# Mutating an antibody Fv against a PemK/MazF family toxin

The target was a type II toxin-antitoxin system PemK/MazF family toxin from Actinomycetes, possibly a single domain of it: MIRGEIWTYQGLARIRTVLVVSADELNAAGLPMTLEITDVRPTGARAMLAVPAPGHGHILIRPVDKADPERFLNPVDHATDDTMDAVGMALRSALDL

The starting Fv, numbered sequentially along each chain, was: VH: DVQLQESGPSLVKPSQTLSLTCSVTGDSVTSRFWSWIRKFPGNRLEYMGYVSRNGDTYYNPSLKSRISITRDTSKNQYYLDLNSVTTEDTATYYCANSVLDYWGQGTLVTVSA VL: DIVLTQSPATLSVTPGNSVSLSCRASQSVENFLHWYQQKSHESPRLLIKYASTLESGIPSRFRGRGRGTRFRLSINSVETEDFGMYFCQQNGIRPQTFGGGTKLEIK

Predicted complex (target, then binder):
């Protein structure tokens, strides 16, 4: 997997949609990190904790998950550069960087 | 808009290699996952595999290592090779992007002695 | 492999009436179930993704619903251009698989 790819992922209880956010050096080393994409639209002030992924739902900024490479199931799509920039900005903001 | 066009032979003899080309316009062949799908007589669809943005491949286990998907970035094309074909490989072959919202027109390949 | 069973195999309808098509998965695919239309001599066309999200450019008379193992595609007030084959497809679990299709034909 490469940074910016959207995959289905086998979670503990259910299949999830995930966005790969880790640097490709980490991805190649088998250490991917992901954010979940939810089909539930966040509302109100919580919309600032999510970035739209058009056609796929909303990327949840708060949970940065350690991902198991063997649990990646099917590729779905890739995020646009604009979406990845928005995710980066949101992560920087959430971490006060 | 992305457009996909299959090309290749319409008739292949058993035991030969079926080779198809997908020409991509409107996007780079390195910008997306690109897939091959086939439809058998009787309307059964089978997902065959993909080539990723970095050139990695996935193949449906049902094809038992007979399949190869490659690409040529200079021609903006990707390819299907299916080895050791039998009459059971007679199908309409489609190229498509990974979300399956852009499809080629399809090309019928008949495997016959 | 996940088996997607579509029913009915053929559905005859008079234009203007509404129909509902069924797709059942052999195990849960969550909402990773998508619907396609294929008319004679054409490529499949994506209608619905993630069980219920209408693809851009698809008329609002198409509606998808379901989660887990049971899914339906509804067409309100069928139009003459709607006749053809309808397939469900799952991409939640490897390998991706398709249903056997429902033929929608004029009564």
């Amino acid at each position: 997997m490469i940074r910016g790819e959207i995959w289905t992922y086998q979670g503990l209880a259910r299949i999830r949609t995930v966005l790969v956010v880790s640097a490709d050096e980490l991805n190649a080393a088998g250490l991917p990190m992901t954010l979940e994409i939810t089909d539930v639209r966040p509302t109100g002030a919580r919309a600032m904790l999510a970035v739209p992924a058009p056609g796929h739902g909303h990327i949840l900024i708060r949970p940065v998950d350690k991902a198991d490479p063997e649990r990646f199931l099917n590729p779905v799509d890739h995020a646009t550069d604009d979406t990845m920039d928005a995710v980066g900005m949101a992560l920087r903001s959430a971490l006060d960087l | 808009d992305v457009q996909l066009q299959e090309s290749g032979p319409s008739l292949v003899k058993p035991s030969q290699t079926l080779s198809l080309t997908c020409s991509v316009t409107g996007d780079s062949v390195t910008s997306r996952f690109w897939s091959w799908i086939r439809k058998f007589p009787g309307n059964r669809l089978e997902y065959m595999g993909y080539v990723s943005r970095n050139g990695d491949t996935y193949y449906n286990p049902s094809l038992k290592s007979r399949i190869s998907i490659t690409r040529d970035t200079s021609k903006n094309q990707y390819y299907l090779d299916l080895n050791s074909v039998t009459t059971e490989d007679t199908a309409t072959y489609y190229c498509a992007n990974s979300v399956l919202d852009y499809w080629g027109q399809g090309t019928l390949v008949t495997v016959s002695a | 492999d996940i088996v997607l069973t579509q029913s009915p195999a053929t559905l005859s309808v008079t234009p203007g009436n509404s129909v509902s098509l069924s797709c059942r998965a052999s195990q849960s695919v969550e909402n990773f179930l998508h619907w396609y239309q294929q008319k004679s001599h054409e490529s499949p066309r994506l209608l619905i993704k993630y069980a219920s999200t209408l693809e851009s450019g698809i008329p609002s008379r198409f509606r998808g619903r379901g989660r887990g193992t049971r899914f339906r595609l509804s067409i309100n007030s069928v139009e003459t251009e709607d006749f053809g084959m309808y397939f469900c497809q799952q991409n939640g679990i490897r390998p991706q698989t398709f249903g056997g299709g429902t033929k929608l034909e004029i009564k």

All structures and outcomes described here were predicted by a model, and none was measured in the laboratory.

1. The first variant changed light-chain N to Y at position 91, in CDR-L3, where N91 made a backbone hydrogen bond with target N74. Predicted binding was about the same, and the starting design was kept. Y91 preserved the bond and added packing against target T8 and V76. A backbone bond can survive a change of side chain, which probably explains the tolerance, but the extra packing brought no evident benefit.

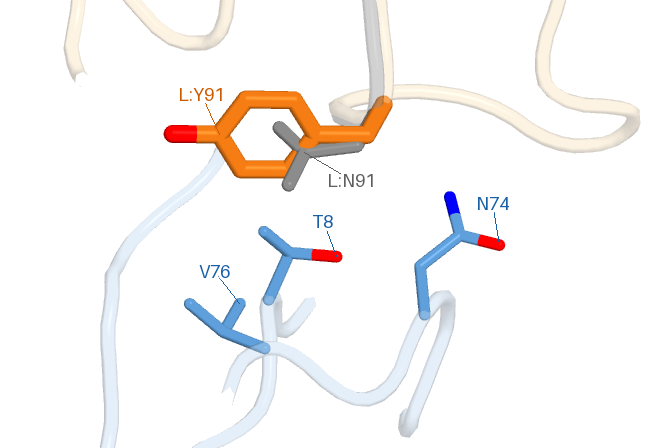
Light-chain N to Y at position 91 beside target T8, N74 and V76, with the old side chain gray, the new one orange and the target's residues blue. Only one of the repeated predictions is pictured each time, with dashes for its possible hydrogen bonds; the text counts only contacts that most of the models share.

2. Two light-chain mutations came together: K to L at position 49 and I to S at position 93. K49, in the framework, rested against target G55, and I93, in CDR-L3, against target I15. The pair performed on a par with the start in silico and was not retained. L49 only grazed target G55 and H56, while S93 traded hydrophobic packing for a backbone hydrogen bond with target N74. Either the original contacts mattered little, or losses and gains cancelled.

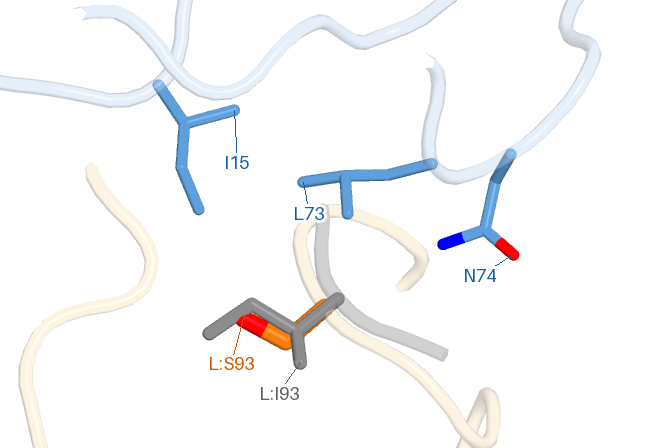
Light-chain I to S at position 93, with target I15, L73 and N74.

3. This variant combined light-chain Y to L at position 50 with R to E at position 94. Y50, in CDR-L2, packed and hydrogen-bonded with target H56; R94, in CDR-L3, lay against target L73 and bonded to its backbone. The result was a large predicted loss, and both mutations were dropped. The model could no longer place the Fv reliably. Leucine lacks tyrosine's ring and hydroxyl, and glutamate cannot donate a hydrogen bond to a backbone carbonyl, so either mutation, or both, could have been responsible.

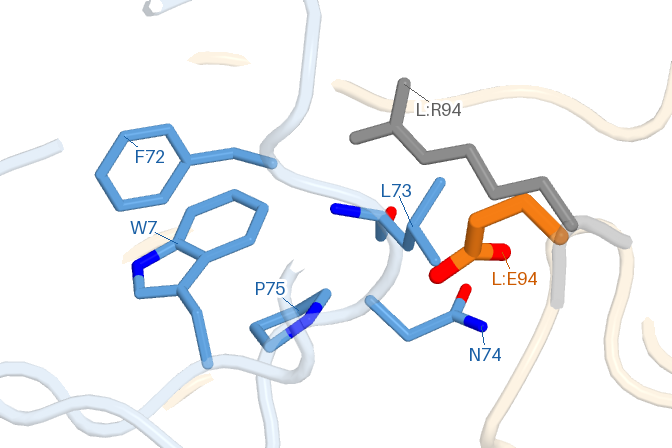
Light-chain R to E at position 94, overlaid on the earlier design's pose, with target W7, F72, L73, N74 and P75.

4. Heavy-chain D to E at position 101 altered a CDR-H3 residue that had no lasting contact with the target. Predicted binding was essentially unchanged, so the starting design stood. E101 made no stable contact either, as might be expected from a slightly longer side chain with the same charge.

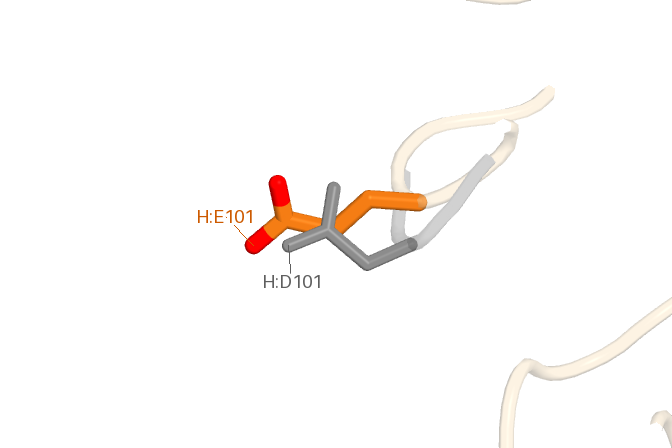
Heavy-chain D to E at position 101, with no target residue near enough to be drawn.

5. Next came light-chain V to M at position 29, in CDR-L1, where V29 did not consistently touch the target. Predicted binding was much stronger, and this became the best design so far. M29 also lacked a steady contact, but the interface shifted elsewhere. Light-chain E30 now packed on target R14, and light-chain R94 on target W7 and N74. Heavy-chain F33 lost target W7, heavy-chain V99 lost target V76, and light-chain K49 lost target G55. Methionine may have reshaped the loop or adjusted how the Fv sat, although the contacts alone did not explain so large a gain.

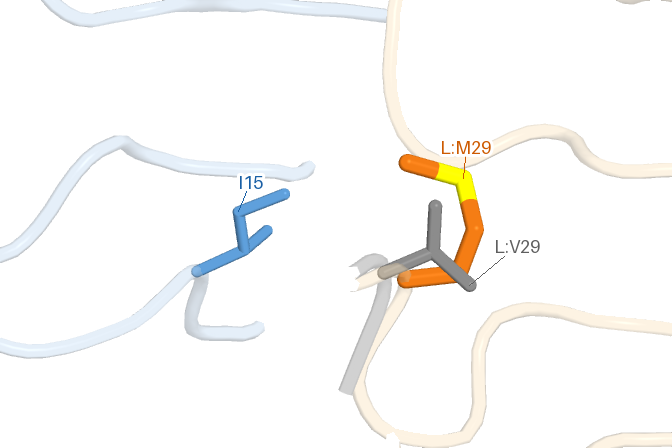
Light-chain V to M at position 29, with target I15.

6. With M29 in place, the next mutation was light-chain R to I at position 94. R94 packed against target W7, L73 and N74 and hydrogen-bonded to the L73 backbone. The variant underperformed the best design so far in silico and was discarded. I94 reached only target N74. Arginine's length and hydrogen-bonding tip probably both mattered: isoleucine lacks them, as did the glutamate in variant 3.

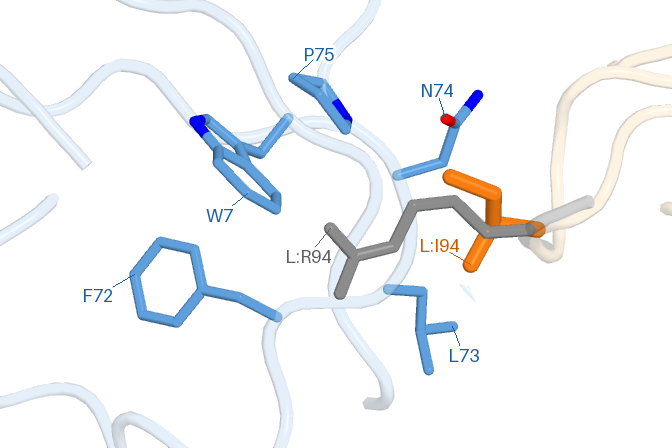
Light-chain R to I at position 94, with target W7, F72, L73, N74 and P75.

7. Light-chain F to V at position 32 removed a CDR-L1 ring that lay against target T8, I15 and R16. By the model, the variant was about as likely to bind, and F32 stayed. V32 touched only target T8. Light-chain E30 lost target R14 and I15, and light-chain R94 lost target W7, while light-chain N91 gained a hydrogen bond with target N74. The ring was apparently dispensable despite its broad contact, perhaps because the new bond compensated.

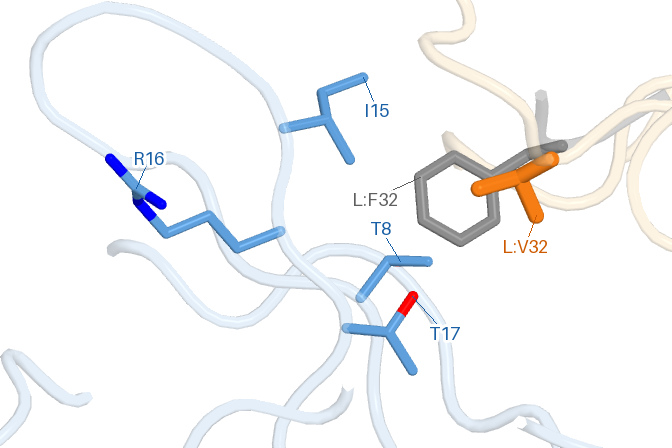
Light-chain F to V at position 32, with target T8, I15, R16 and T17.

8. Both mutations here lay in light-chain CDR-L1: M to I at position 29 and F to H at position 32. M29 had no steady partner, while F32 covered target T8, I15 and R16. Predicted binding was weaker, and neither was kept. I29 brushed target I15, and H32 packed on target T8 and hydrogen-bonded to T17. Heavy-chain R53 moved from target H78 to a salt bridge with target E5, heavy-chain S31 lost its bond to H78, and target W7 contacted heavy-chain F33 instead of light-chain R94. Returning to a branched, valine-like residue at 29 may have undone the earlier gain, but a cost from histidine could not be excluded.

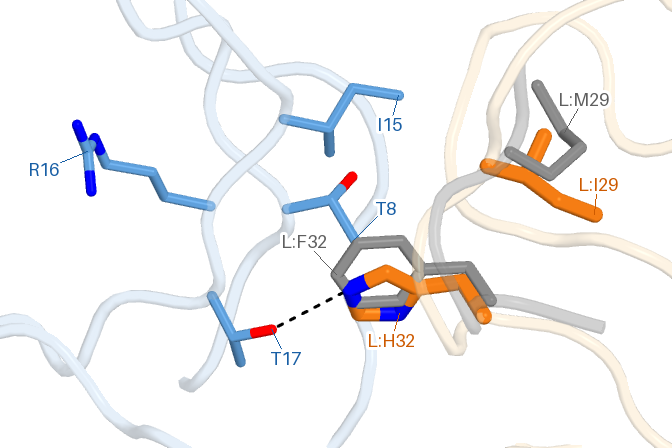
Light-chain F to H at position 32 and M to I at position 29, with target T8, I15, R16 and T17.

9. Light-chain F to M at position 32 was paired with light-chain N to Q at position 91. F32 contacted target T8, I15 and R16, and N91 made its backbone bond with target N74. There was no clear predicted gain or loss, so the best design so far remained. M32 packed on target T8 and V76, while Q91 kept the bond and also reached V76. This fitted the earlier signs that both positions tolerated some variety.

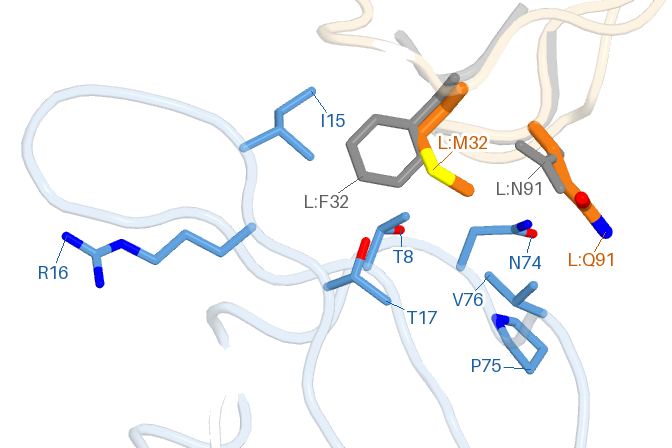
Light-chain F to M at position 32 and N to Q at position 91, with target T8, I15, R16, T17, N74, P75 and V76.

10. Heavy-chain F to Y at position 33 added a hydroxyl to a CDR-H1 ring packed against target E5 and P75. The variant matched the best design so far in silico without displacing it. Y33 kept the packing and hydrogen-bonded to target E5. Such a bond replaces bonds that both groups could make with water, which may be why it brought no net advantage.

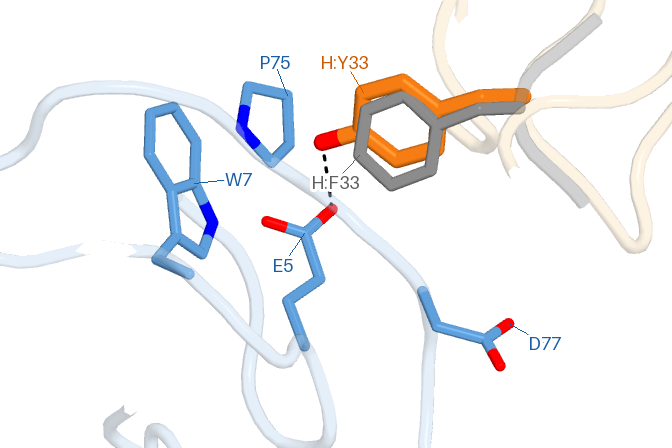
Heavy-chain F to Y at position 33, with target E5, W7, P75 and D77.

11. Adjacent heavy-chain CDR-H3 residues were mutated, S to M at position 98 and V to P at position 99. By this stage S98 only skimmed target V76 and D77, while V99 packed on D77. The variant was more likely to bind, by the model, and became the best design so far, carrying both mutations alongside light-chain M29. M98 packed against target P75 and V76, and P99 stayed on D77, although light-chain E30 lost target I15. Methionine plausibly suited this hydrophobic patch better than serine, and proline may have stiffened the loop, but their contributions were not separated.

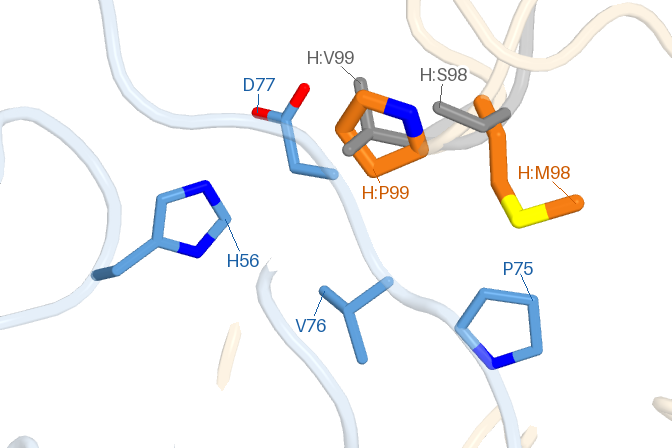
Heavy-chain S to M at position 98 and V to P at position 99, with target H56, P75, V76 and D77.

12. In CDR-H2, heavy-chain R to Y at position 53 replaced a side chain lying against target I2 and H78. Predicted binding weakened, and R53 was retained. Y53 touched the same residues, but heavy-chain M98 lost target V76. The rigid ring may have nudged the heavy chain out of position, or the positive charge may have been useful near target E5.

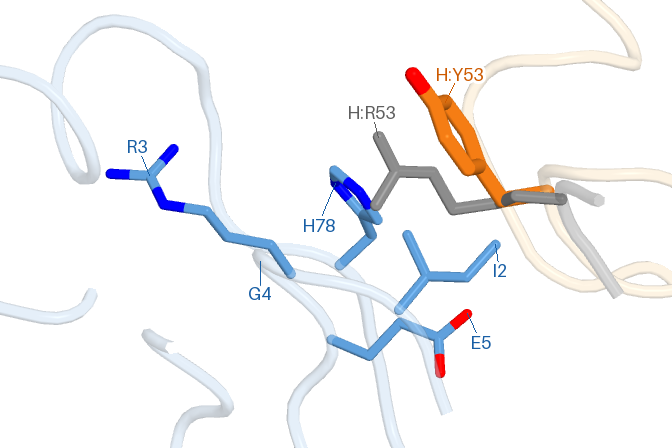
Heavy-chain R to Y at position 53, with target I2, R3, G4, E5 and H78.

13. Heavy-chain F to Y at position 33 returned, now with light-chain Q to I at position 96, in CDR-L3. F33 packed on target E5 and P75, and Q96 just reached target N74. The combination gave a predicted loss and was set aside. Y33 again hydrogen-bonded to target E5, and I96 remained at the fringe of N74. Since Y33 alone had been neutral, suspicion fell on I96, though that earlier test preceded the CDR-H3 mutations.

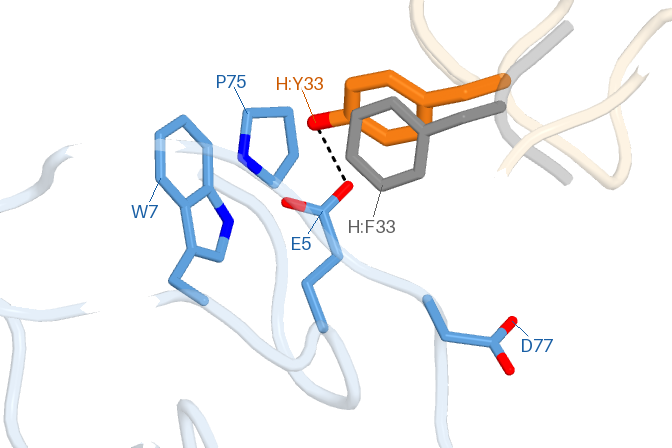
Heavy-chain F to Y at position 33, with target E5, W7, P75 and D77.

14. Heavy-chain Y to W at position 50 enlarged a CDR-H2 ring that sat against target P75. This variant underperformed in silico and was not adopted. W50 kept P75 and added target W7, and light-chain R67 was no longer close to the like-charged target R14. Both changes looked favorable, so the contacts did not account for the loss; the larger ring may simply have fitted less comfortably.

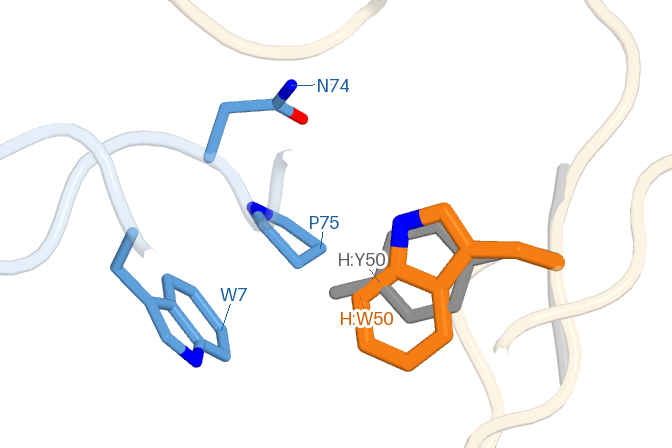
Heavy-chain Y to W at position 50, with target W7, N74 and P75.

15. Light-chain Q to I at position 96 was then made alone, at a residue in only marginal contact with target N74. By the model, binding became less likely, and Q96 stayed. I96 still only grazed N74, while light-chain F32 lost a contact with target T17 and light-chain R67 moved away from target R14. This mutation was thus enough to explain the loss in variant 13. Position 96 typically lies where the two chains meet, so glutamine may have helped support the binding surface.

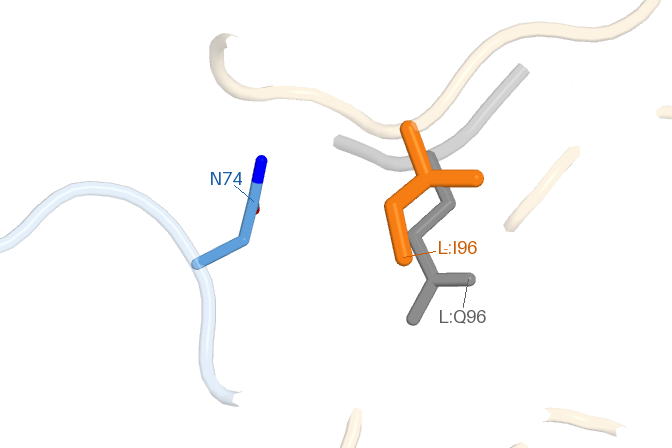
Light-chain Q to I at position 96, with target N74.

16. Another variant changed heavy-chain Y to R at position 50, replacing the ring against target P75. Predicted binding was weaker, leaving the best design so far in place. R50 still packed on P75 and hydrogen-bonded to target N74 and the L73 backbone. Heavy-chain F33 gained target W7, heavy-chain R53 exchanged target H78 for a salt bridge with E5, heavy-chain M98 lost target V76, and light-chain R67 drew away from target R14. Tryptophan and arginine had both added contacts yet fared worse, suggesting that tyrosine's size and shape suited this site.

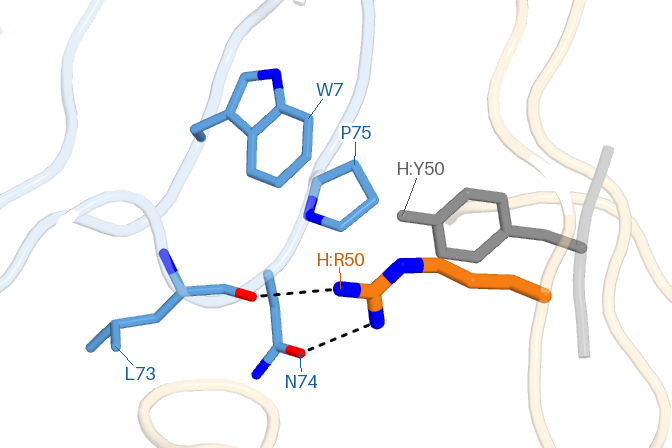
Heavy-chain Y to R at position 50, with target W7, L73, N74 and P75.

17. Heavy-chain S to D at position 31 introduced a negative charge in CDR-H1, where S31 made a backbone hydrogen bond with target H78. Predicted binding held level, and the mutation was not carried forward. D31 made the same bond, which presumably depended little on the side chain.

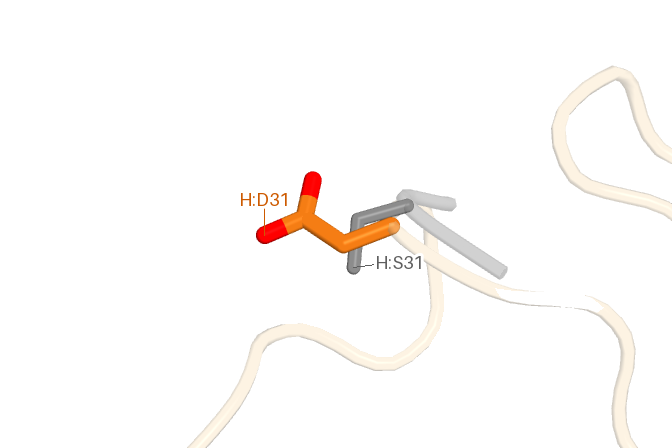
Heavy-chain S to D at position 31, with no target residue close enough to be shown.

The best design overall was variant 11, carrying light-chain M29 and heavy-chain M98 and P99. Its predicted binding was much stronger than that of the start, and its interface was modelled with moderate confidence.

Its sequence was: VH: DVQLQESGPSLVKPSQTLSLTCSVTGDSVTSRFWSWIRKFPGNRLEYMGYVSRNGDTYYNPSLKSRISITRDTSKNQYYLDLNSVTTEDTATYYCANMPLDYWGQGTLVTVSA VL: DIVLTQSPATLSVTPGNSVSLSCRASQSMENFLHWYQQKSHESPRLLIKYASTLESGIPSRFRGRGRGTRFRLSINSVETEDFGMYFCQQNGIRPQTFGGGTKLEIK

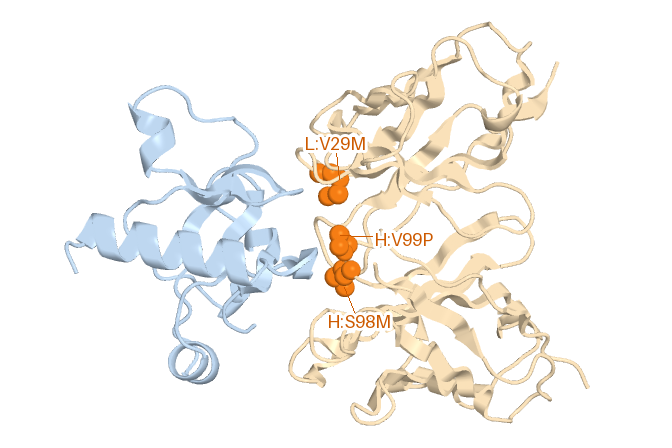
The whole final complex, with the target pale blue, the binder pale orange and the side chains that differ from the start as orange spheres.

The predictions favored a binder that covered the target's L73 to H78 stretch and neighboring W7. Light-chain position 94 did best with arginine, long enough to pack there and able to bond to the target L73 backbone. Around target P75 to D77, the model preferred tyrosine at heavy-chain 50 and the methionine-proline pair at heavy-chain 98 and 99, and accepted phenylalanine or tyrosine at heavy-chain 33. Arginine was preferred to tyrosine at heavy-chain 53, beside target I2 and H78. Light-chain Y50 against target H56 looked worth keeping, though it was never mutated alone. Light-chain N31 and R67 bonded to target D39 but went untested.

Residues with little or no direct contact also counted: the predictions favored methionine at light-chain 29, the source of the largest gain, and glutamine at light-chain 96. Light-chain 32 accepted smaller or more flexible nonpolar side chains, and the backbone-bonding positions, light-chain 91 and heavy-chain 31, tolerated the substitutions tried. The predictions argued against shortening light-chain R94, especially the change to glutamate combined with leucine at light-chain 50, and against isoleucine at light-chain 96 or tryptophan or arginine at heavy-chain 50. Extra contacts alone were a poor guide to stronger predicted binding.